# Recognition of a bacterial DUF1653 protein by a nanobody

A surface that mixes hydrocarbon side chains with charged groups sets a binder two tasks: to cover the nonpolar patches closely, and to compensate the polar groups for the water they lose. The site studied here, on a bacterial DUF1653 domain-containing protein, posed this problem across strands, loops and short stretches of helix.

The target sequence was: MNETERTRPGLYRHYKGGLYTLICVGRHSETEEWLVTYRSEARGDYWVRPLAMWVEDVDGVPRFSPLS

The starting nanobody (VHH), of 125 residues, was: QVQLVESGGGLVQAGGSLRLSCAASGSISGIYLMGWYRQAPGKQRELVAAINNFGSTAYADSVKGRFTISRGNAKNTVYLQMNSLSVEDTAVYYCAAREYDLTSDGHWRLVGEYWGQGTQVTVSS

In silico complex, binder last:
Amino acid sequence: MNETERTRPGLYRHYKGGLYTLICVGRHSETEEWLVTYRSEARGDYWVRPLAMWVEDVDGVPRFSPLS
Amino acid sequence: QVQLVESGGGLVQAGGSLRLSCAASGSISGIYLMGWYRQAPGKQRELVAAINNFGSTAYADSVKGRFTISRGNAKNTVYLQMNSLSVEDTAVYYCAAREYDLTSDGHWRLVGEYWGQGTQVTVSS
């Protein structure tokens, strides 16, 4: 899957089991790095991480897998 | 402006069923994510179920197997079928919608986030 497909807005399962909603992909205003904004559905709060980390595998498993 | 209107809430006996509806008014362009959240007194608002424009669904573990989210044939309408209700399902249920466009870089940009006013669901024992 390419980055566009791997970053579709919607529900994702983190490889450790947590449920998250990918909210959007944005650009850091100073460094121009691409960042993913997402919501923890267990806690109800928002988090940000680099796009590269969102789309990577951890020990052969996607860090975030889209639900269904 | 986009407005979300929920309906179908009410009082129901434990073990019973309810069907919630959410209709969006106004013009929504672009791909969007729609879903249901709920909030009980003294608790955080939590996700119940969500559905995207491609028909993919997701559910909170607490409702999986009992609740079903679906889209109506009319665009911008979603339903939540709630079966086997228990007192723990008592909450105000909110419909939510998120609207996106796709940047020239191939990334999804949030361009709108909309919430309904909520509909009360009360499950009596």

All structures and effects came from computational prediction, and none was measured. Residues are numbered sequentially along each chain, not by an antibody convention. Each candidate was built on and compared with the best design so far, the incumbent.

## Y59W and H107V

The substitutions replaced binder Tyr59 in CDR2 and His107 in CDR3. Their contacts were unknown because the starting design could not be placed reliably on the target. The model returned essentially unaltered binding, and neither was kept. Trp59 grazed target Leu19, while Val107 lay against target Val25 and Trp34, apparently too little contact to yield a net gain.

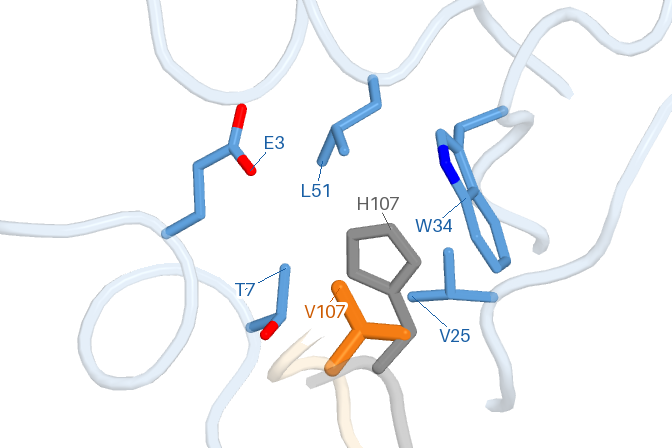
H107V is shown near target Val25, Trp34 and Leu51, with the old side chain gray, the new one orange and target residues blue. Here and below, any dashes link polar atoms that lie close in one sampled model; the text follows the consensus of the predictions, so the two can differ.

## L110I

Binder Leu110 in CDR3, also without assignable contacts, became its isomer isoleucine. Once this substitution was made, the predicted interaction was undermined, and the starting design remained the incumbent. Isoleucine branches closer to the backbone, but with no dependable structure for either design, the loss went unexplained.

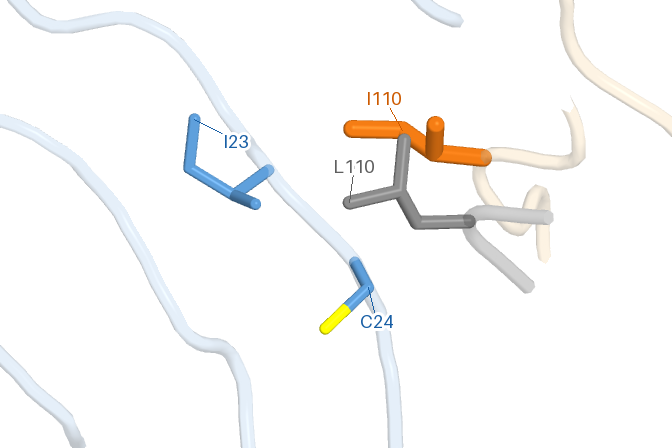
L110I is shown beside target Ile23 and Cys24.

## I28T and H107F

This candidate replaced Ile28 in CDR1 and His107 in CDR3, neither of which had defined partners. With the pair, predicted binding improved greatly, and the candidate became the incumbent. Thr28 made no persistent target contact, whereas Phe107 rested against target Val25, Trp34 and Leu51. A phenyl ring plausibly suited this hydrophobic patch better than polar histidine or the smaller valine, although a contribution from Thr28 could not be excluded.

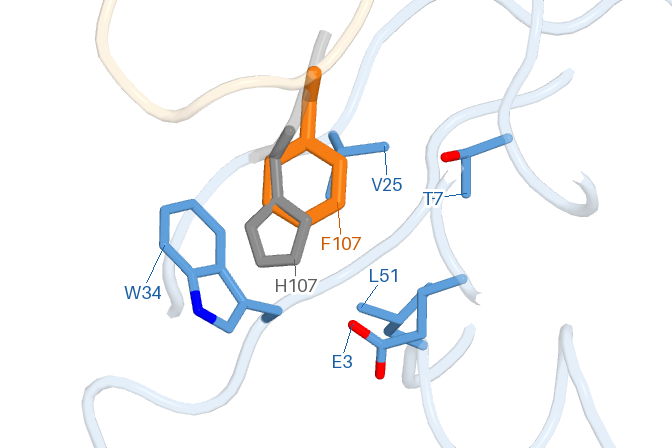
H107F is shown with target Glu3, Thr7, Val25, Trp34 and Leu51.

## M34I

Binder Met34 in CDR1, which had no lasting contact with the target, became isoleucine. Following the substitution, the nanobody was expected to bind about as tightly as the incumbent, which was retained. Ile34 likewise stayed out of the interface, probably explaining the indifference.

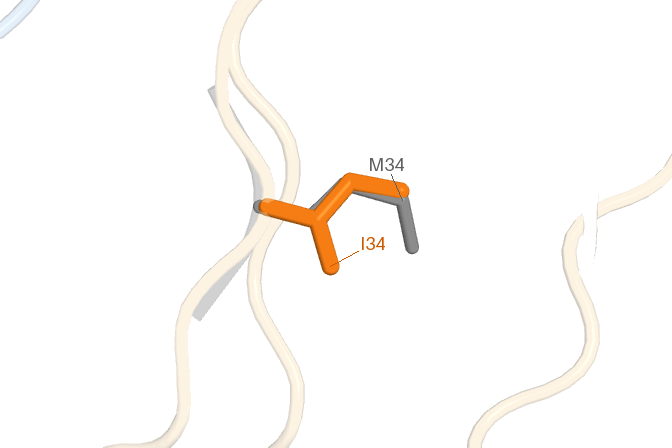
M34I is shown with no target residue near enough to be drawn.

## A58M

Methionine replaced binder Ala58, a CDR2 residue that lay against target Leu67. The computed outcome was no appreciable change in binding, so alanine stayed. The longer side chain reached target Leu11 and Leu19 as well as Leu67. The cost of ordering a flexible methionine may have offset the extra nonpolar contact.

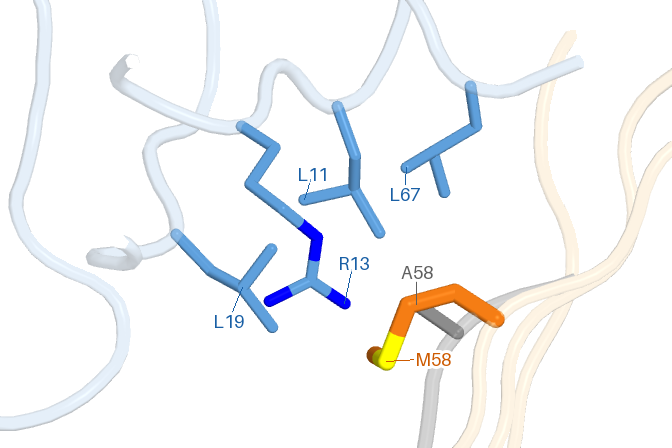
A58M is shown among target Leu11, Arg13, Leu19 and Leu67.

## Y32F and R98N

Binder Tyr32 in CDR1 and Arg98 in CDR3 were replaced together. Tyr32 had touched target Pro9. Arg98 had lain against target Thr21, hydrogen-bonded to it and formed a salt bridge with target Glu41, despite the nearby positive charge of target Arg39.

When introduced, the substitutions severely impaired predicted binding and were discarded. No reliable complex emerged. Short, neutral asparagine could not reproduce the salt bridge, a likely cost, but the loss of the tyrosine hydroxyl was not assessed separately.

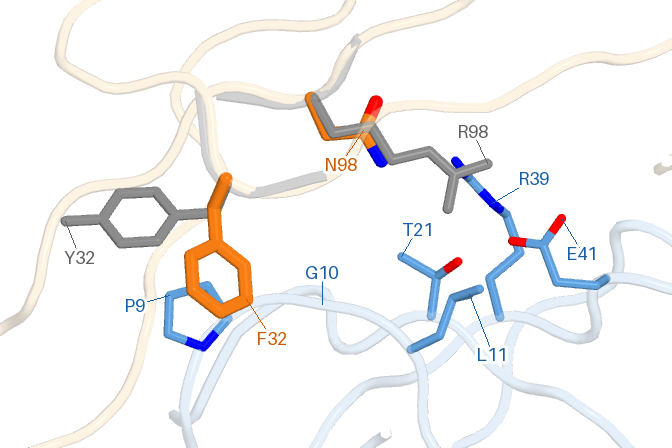
R98N and Y32F are laid onto the earlier design's pose, near target Pro9, Thr21, Arg39 and Glu41.

## W108H

Histidine replaced binder Trp108, which had rested on target Arg8 and Pro9. The model indicated greatly impaired binding, and tryptophan was retained. His108 kept only the Pro9 contact, and binder Ser56 lost its contact with target Ser68. The broad indole probably spanned the proline ring and the neighboring arginine in a way that the smaller imidazole could not.

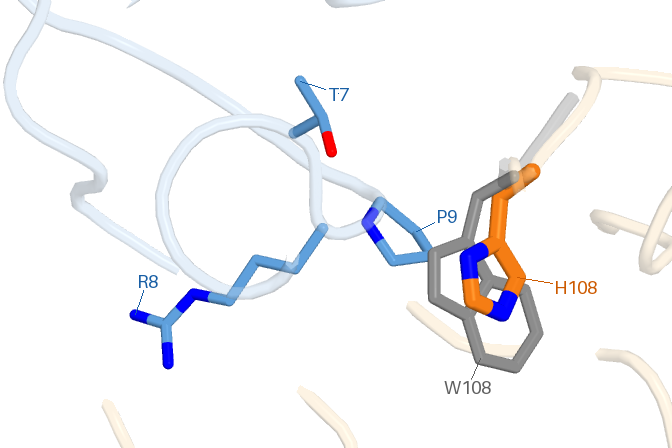
W108H is shown beside target Thr7, Arg8 and Pro9.

## F107H and R109E

This candidate altered binder Phe107, which covered target Val25, Trp34 and Leu51, and binder Arg109, which touched target Cys24. Once both changes were made, the modelled interaction was badly undermined, and the incumbent stood. The candidate had no dependable placement. A more polar ring on the hydrophobic patch, the charge reversal, or both could have been responsible.

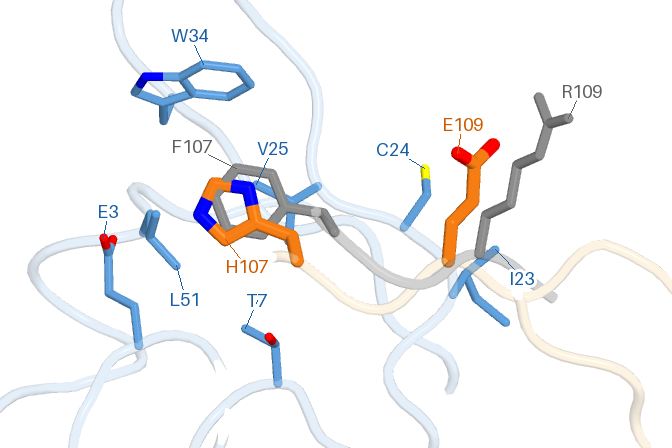
F107H and R109E are shown with target Ile23, Cys24, Val25, Trp34 and Leu51.

## Y100I

Isoleucine replaced binder Tyr100 in CDR3, which had lain over target Pro9 and Gly10 and hydrogen-bonded to the backbone of target Gly10 and Leu22. With Y100I, predicted binding weakened sharply, and the change was dropped. No trustworthy arrangement remained. Tyrosine combines a flat ring with a polar tip, and isoleucine, having neither, presumably sacrificed both fit and hydrogen bonding.

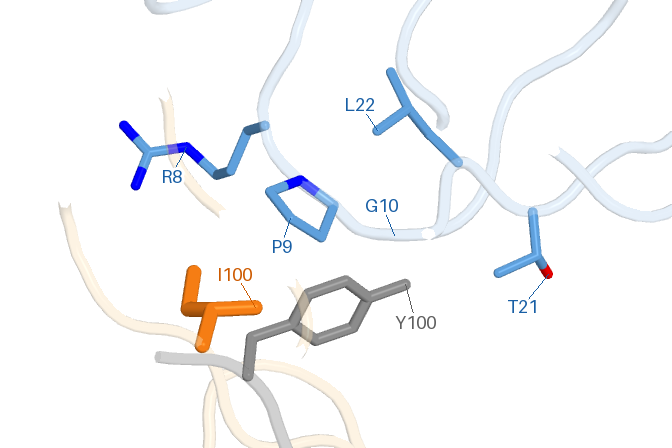
Y100I is shown near target Pro9, Gly10, Thr21 and Leu22.

## T57I and F107M

The substitutions fell on binder Thr57 in CDR2, which brushed target Leu67, and on Phe107, seated on target Val25, Trp34 and Leu51. Following them, the nanobody was predicted to bind far less tightly, and neither was adopted. Its position on the target became uncertain. Trading a rigid ring for a flexible chain was a plausible cause, though this pair did not separate it from T57I.

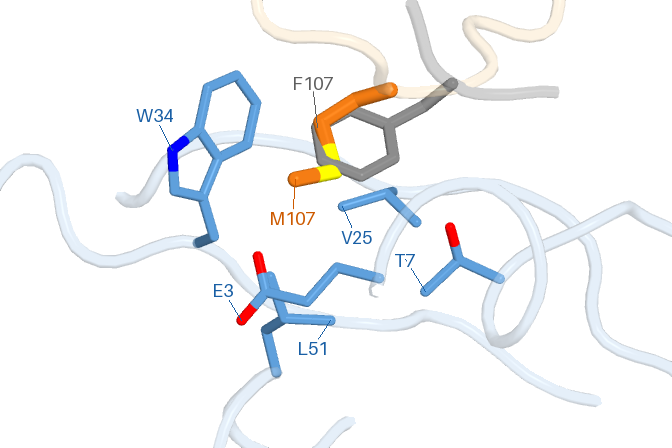
F107M is shown near target Val25, Trp34 and Leu51.

## R98T

Binder Arg98, the partner of target Thr21 and Glu41, was changed alone to threonine. The outcome was a steep decline in computed binding, so arginine stayed. The complex could no longer be modelled with confidence. Threonine can form hydrogen bonds, so the loss suggested that the position needed arginine's reach, its charge, or both.

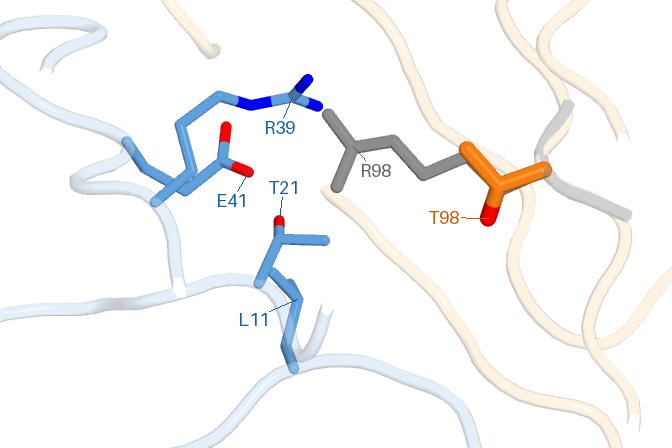
R98T is laid onto the earlier design's pose, beside target Leu11, Thr21, Arg39 and Glu41.

## E113Q

Glutamine replaced binder Glu113, a CDR3 residue that formed a salt bridge with target Arg39. When introduced, it greatly impaired predicted binding and was not kept. No well-defined complex was obtained. Because glutamine nearly matches glutamate in size, the missing charge was the likely cause. That charge may also have eased the repulsion between target Arg39 and binder Arg98.

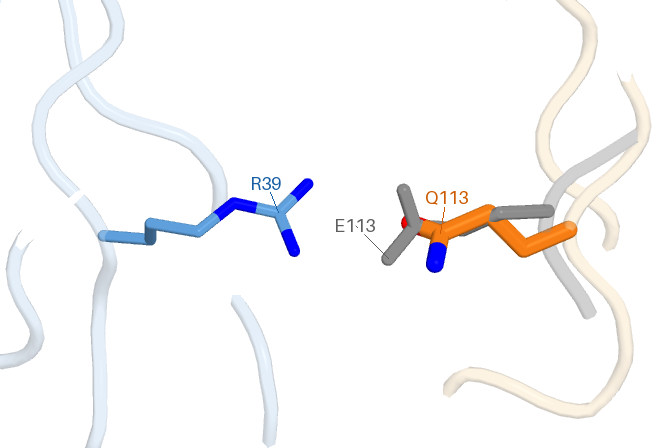
E113Q is laid onto the earlier design's pose, next to target Arg39.

## F107S

Serine replaced binder Phe107 opposite target Val25, Trp34 and Leu51. The model reported much poorer binding, leaving the incumbent in place. New contacts could not be assigned, but this single substitution isolated the importance of Phe107. A small hydroxyl-bearing side chain presumably left the hydrophobic patch uncovered.

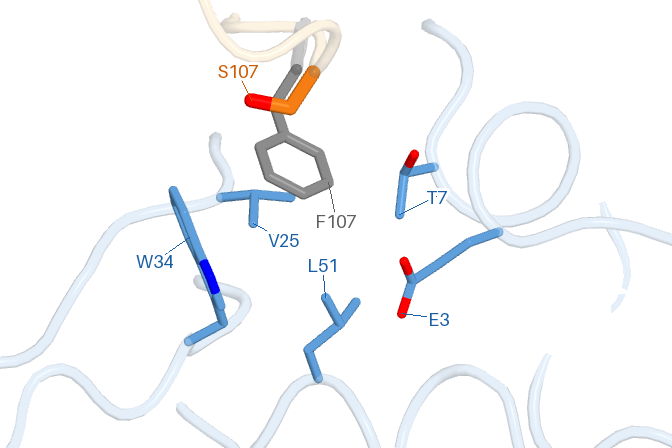
F107S is shown with target Val25, Trp34 and Leu51.

## F107H and W108L

Adjacent binder aromatics were exchanged: Phe107, on target Val25, Trp34 and Leu51, and Trp108, on target Arg8 and Pro9. Once they were replaced, the predicted interaction was severely weakened, and the candidate was set aside. It lacked a credible binding geometry. The loss could not be apportioned, but it agreed with the sensitivity each position had shown alone.

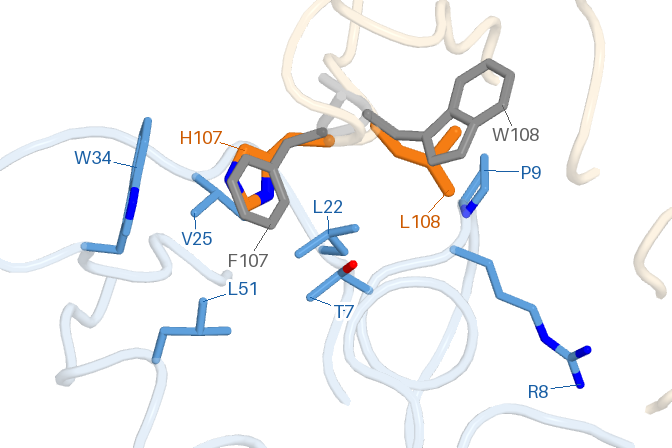
W108L and F107H are laid onto the earlier design's pose, near target Arg8, Pro9, Val25, Trp34 and Leu51.

## S56G

Binder Ser56 in CDR2, which lay against target Leu67 and Ser68, became glycine. With S56G, predicted binding improved, and this candidate became the incumbent. Gly56 only skimmed those two residues, but binder Phe54 gained a contact with target Arg8. Removing the side chain, or freeing the backbone, may have let the loop settle more favorably.

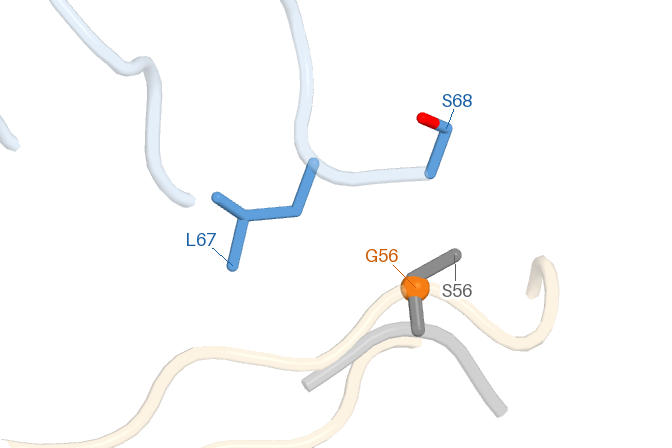
S56G is shown beside target Leu67 and Ser68.

## G56M and R98H

This candidate replaced binder Gly56, in light contact with target Leu67 and Ser68, and Arg98, bonded to target Thr21 and Glu41. Following the substitutions, the nanobody was expected to bind far less tightly, and both were rejected.

Met56 met target Pro66, while His98 merely grazed target Arg39. Binder Leu33 shifted from target Leu11 to Gly10, and binder Leu47 reached Leu11. Binder Asn52 moved its hydrogen bond from the backbone of target Leu67 to that of Pro9, and binder Tyr100 lost its bond to target Gly10. The missing salt bridge probably contributed, but either substitution could have driven the rearrangement.

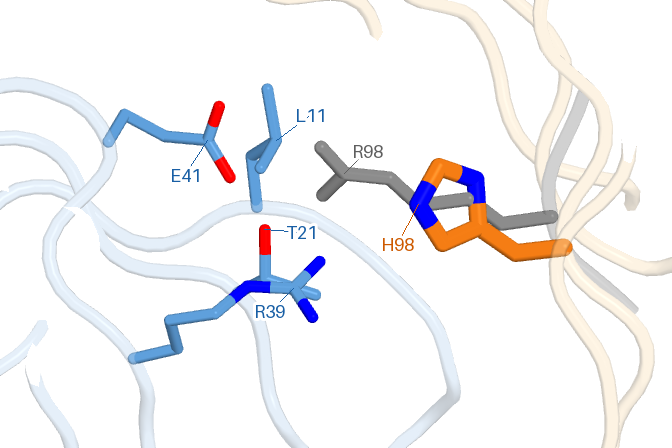
R98H is shown with target Leu11, Thr21, Arg39 and Glu41.

## G56L and A58S

Changes were made at binder Gly56, which skimmed target Leu67 and Ser68, and Ala58, which now rested on target Leu19 and Leu67. The outcome was a decline in predicted binding, and the incumbent held.

Leu56 brushed target Arg8, Leu67 and Ser68. Ser58 hydrogen-bonded to Ser68, which binder Leu33 and Asn52 also came to touch. However, Asn52 lost its bond to the Leu67 backbone, binder Phe54 left Arg8, and binder Tyr100 no longer packed against target Leu22. The new interactions apparently did not repay those displaced.

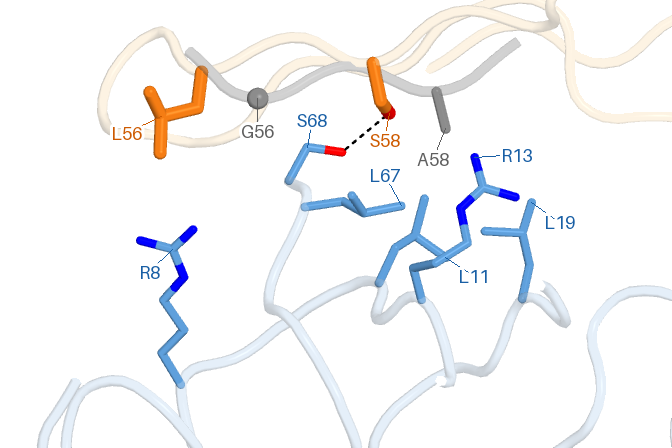
A58S and G56L are shown among target Arg8, Leu19, Leu67 and Ser68.

## L33I and R109G

The substitutions replaced binder Leu33 in CDR1, which touched target Leu11, and binder Arg109, which touched target Cys24. When introduced together, they impaired modelled binding and were not carried forward. Ile33 contacted target Gly10 as well as Leu11, whereas Gly109 made only glancing contact with target Ile23 and Cys24. Glycine may have cost packing and loosened CDR3, although Ile33 could also have contributed.

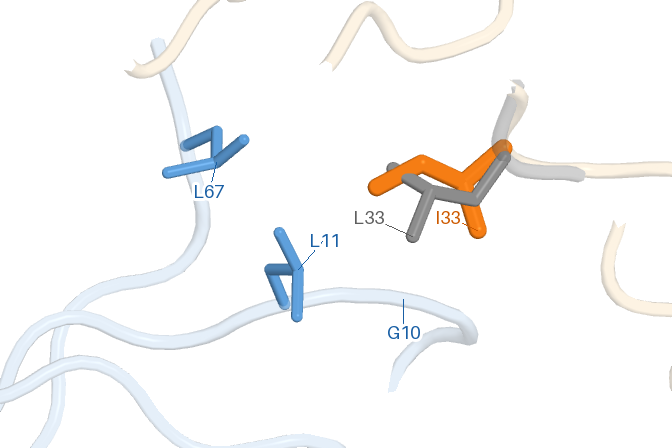
L33I is shown near target Gly10, Leu11 and Leu67.

## F107M

Binder Phe107, in contact with target Val25, Trp34 and Leu51, became methionine with no accompanying change. The model predicted greatly impaired binding, and phenylalanine was kept. Met107 touched Val25 and Trp34 but missed Leu51, as valine had. Hydrophobicity alone therefore seemed insufficient without a ring broad enough to cover the patch.

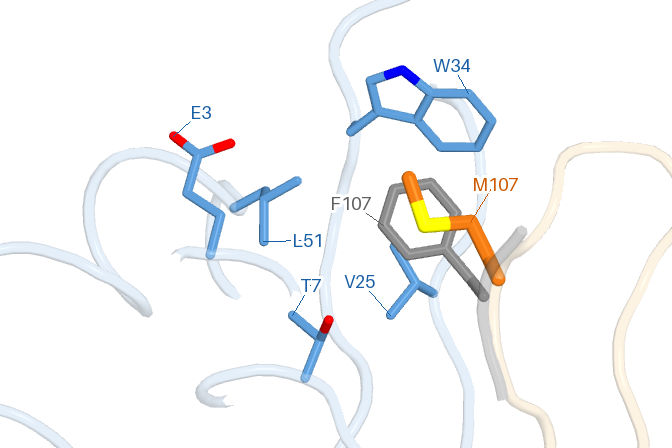
F107M is shown with target Glu3, Thr7, Val25, Trp34 and Leu51.

## The design with I28T, S56G and H107F

The best design overall carried I28T, S56G and H107F. It ranked far above the start in predicted binding, and its interface was modelled with confidence.

Its sequence was: QVQLVESGGGLVQAGGSLRLSCAASGSTSGIYLMGWYRQAPGKQRELVAAINNFGGTAYADSVKGRFTISRGNAKNTVYLQMNSLSVEDTAVYYCAAREYDLTSDGFWRLVGEYWGQGTQVTVSS

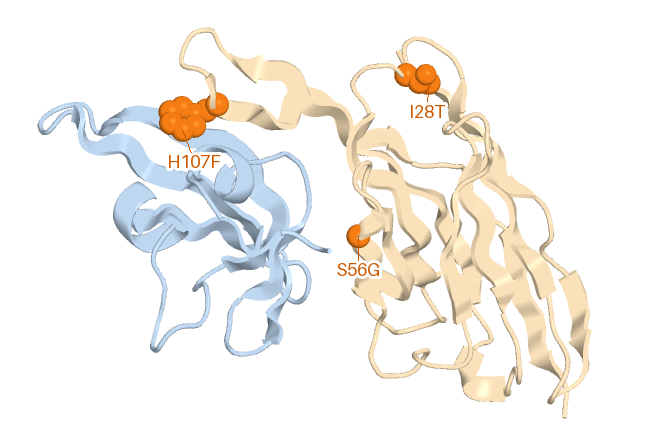
The whole final complex is shown with the target pale blue, the binder pale orange and the side chains that differ from the start as orange spheres.

## What the predictions favored

The predictions favored an interface carried mainly by CDR3, with aromatic side chains matched to distinct surfaces. Binder Phe107 covered target Val25, Trp34 and Leu51, and binder Trp108 spanned target Arg8 and Pro9. Binder Tyr100 combined packing with hydrogen bonds to the target backbone at Gly10 and Leu22. Complementary charges were also strongly favored, with binder Arg98 facing target Glu41 and binder Glu113 facing target Arg39. Leucine was preferred to isoleucine at binder position 110, where it lay against target Ile23 and shared a backbone hydrogen bond with it.

Around this core, binder Tyr32 and Leu33 touched target Pro9 and Leu11, respectively, and the binder's framework Tyr37, never varied, hydrogen-bonded to target Glu41. In CDR2, glycine was preferred at position 56, while position 58 accepted alanine or methionine.

The changes to avoid, by these predictions, were shrinking or removing the CDR3 rings and neutralizing either salt bridge. Bulky residues at binder position 56 were also suspect, though they appeared only alongside other substitutions. Added contacts at the periphery did not in themselves improve predicted binding.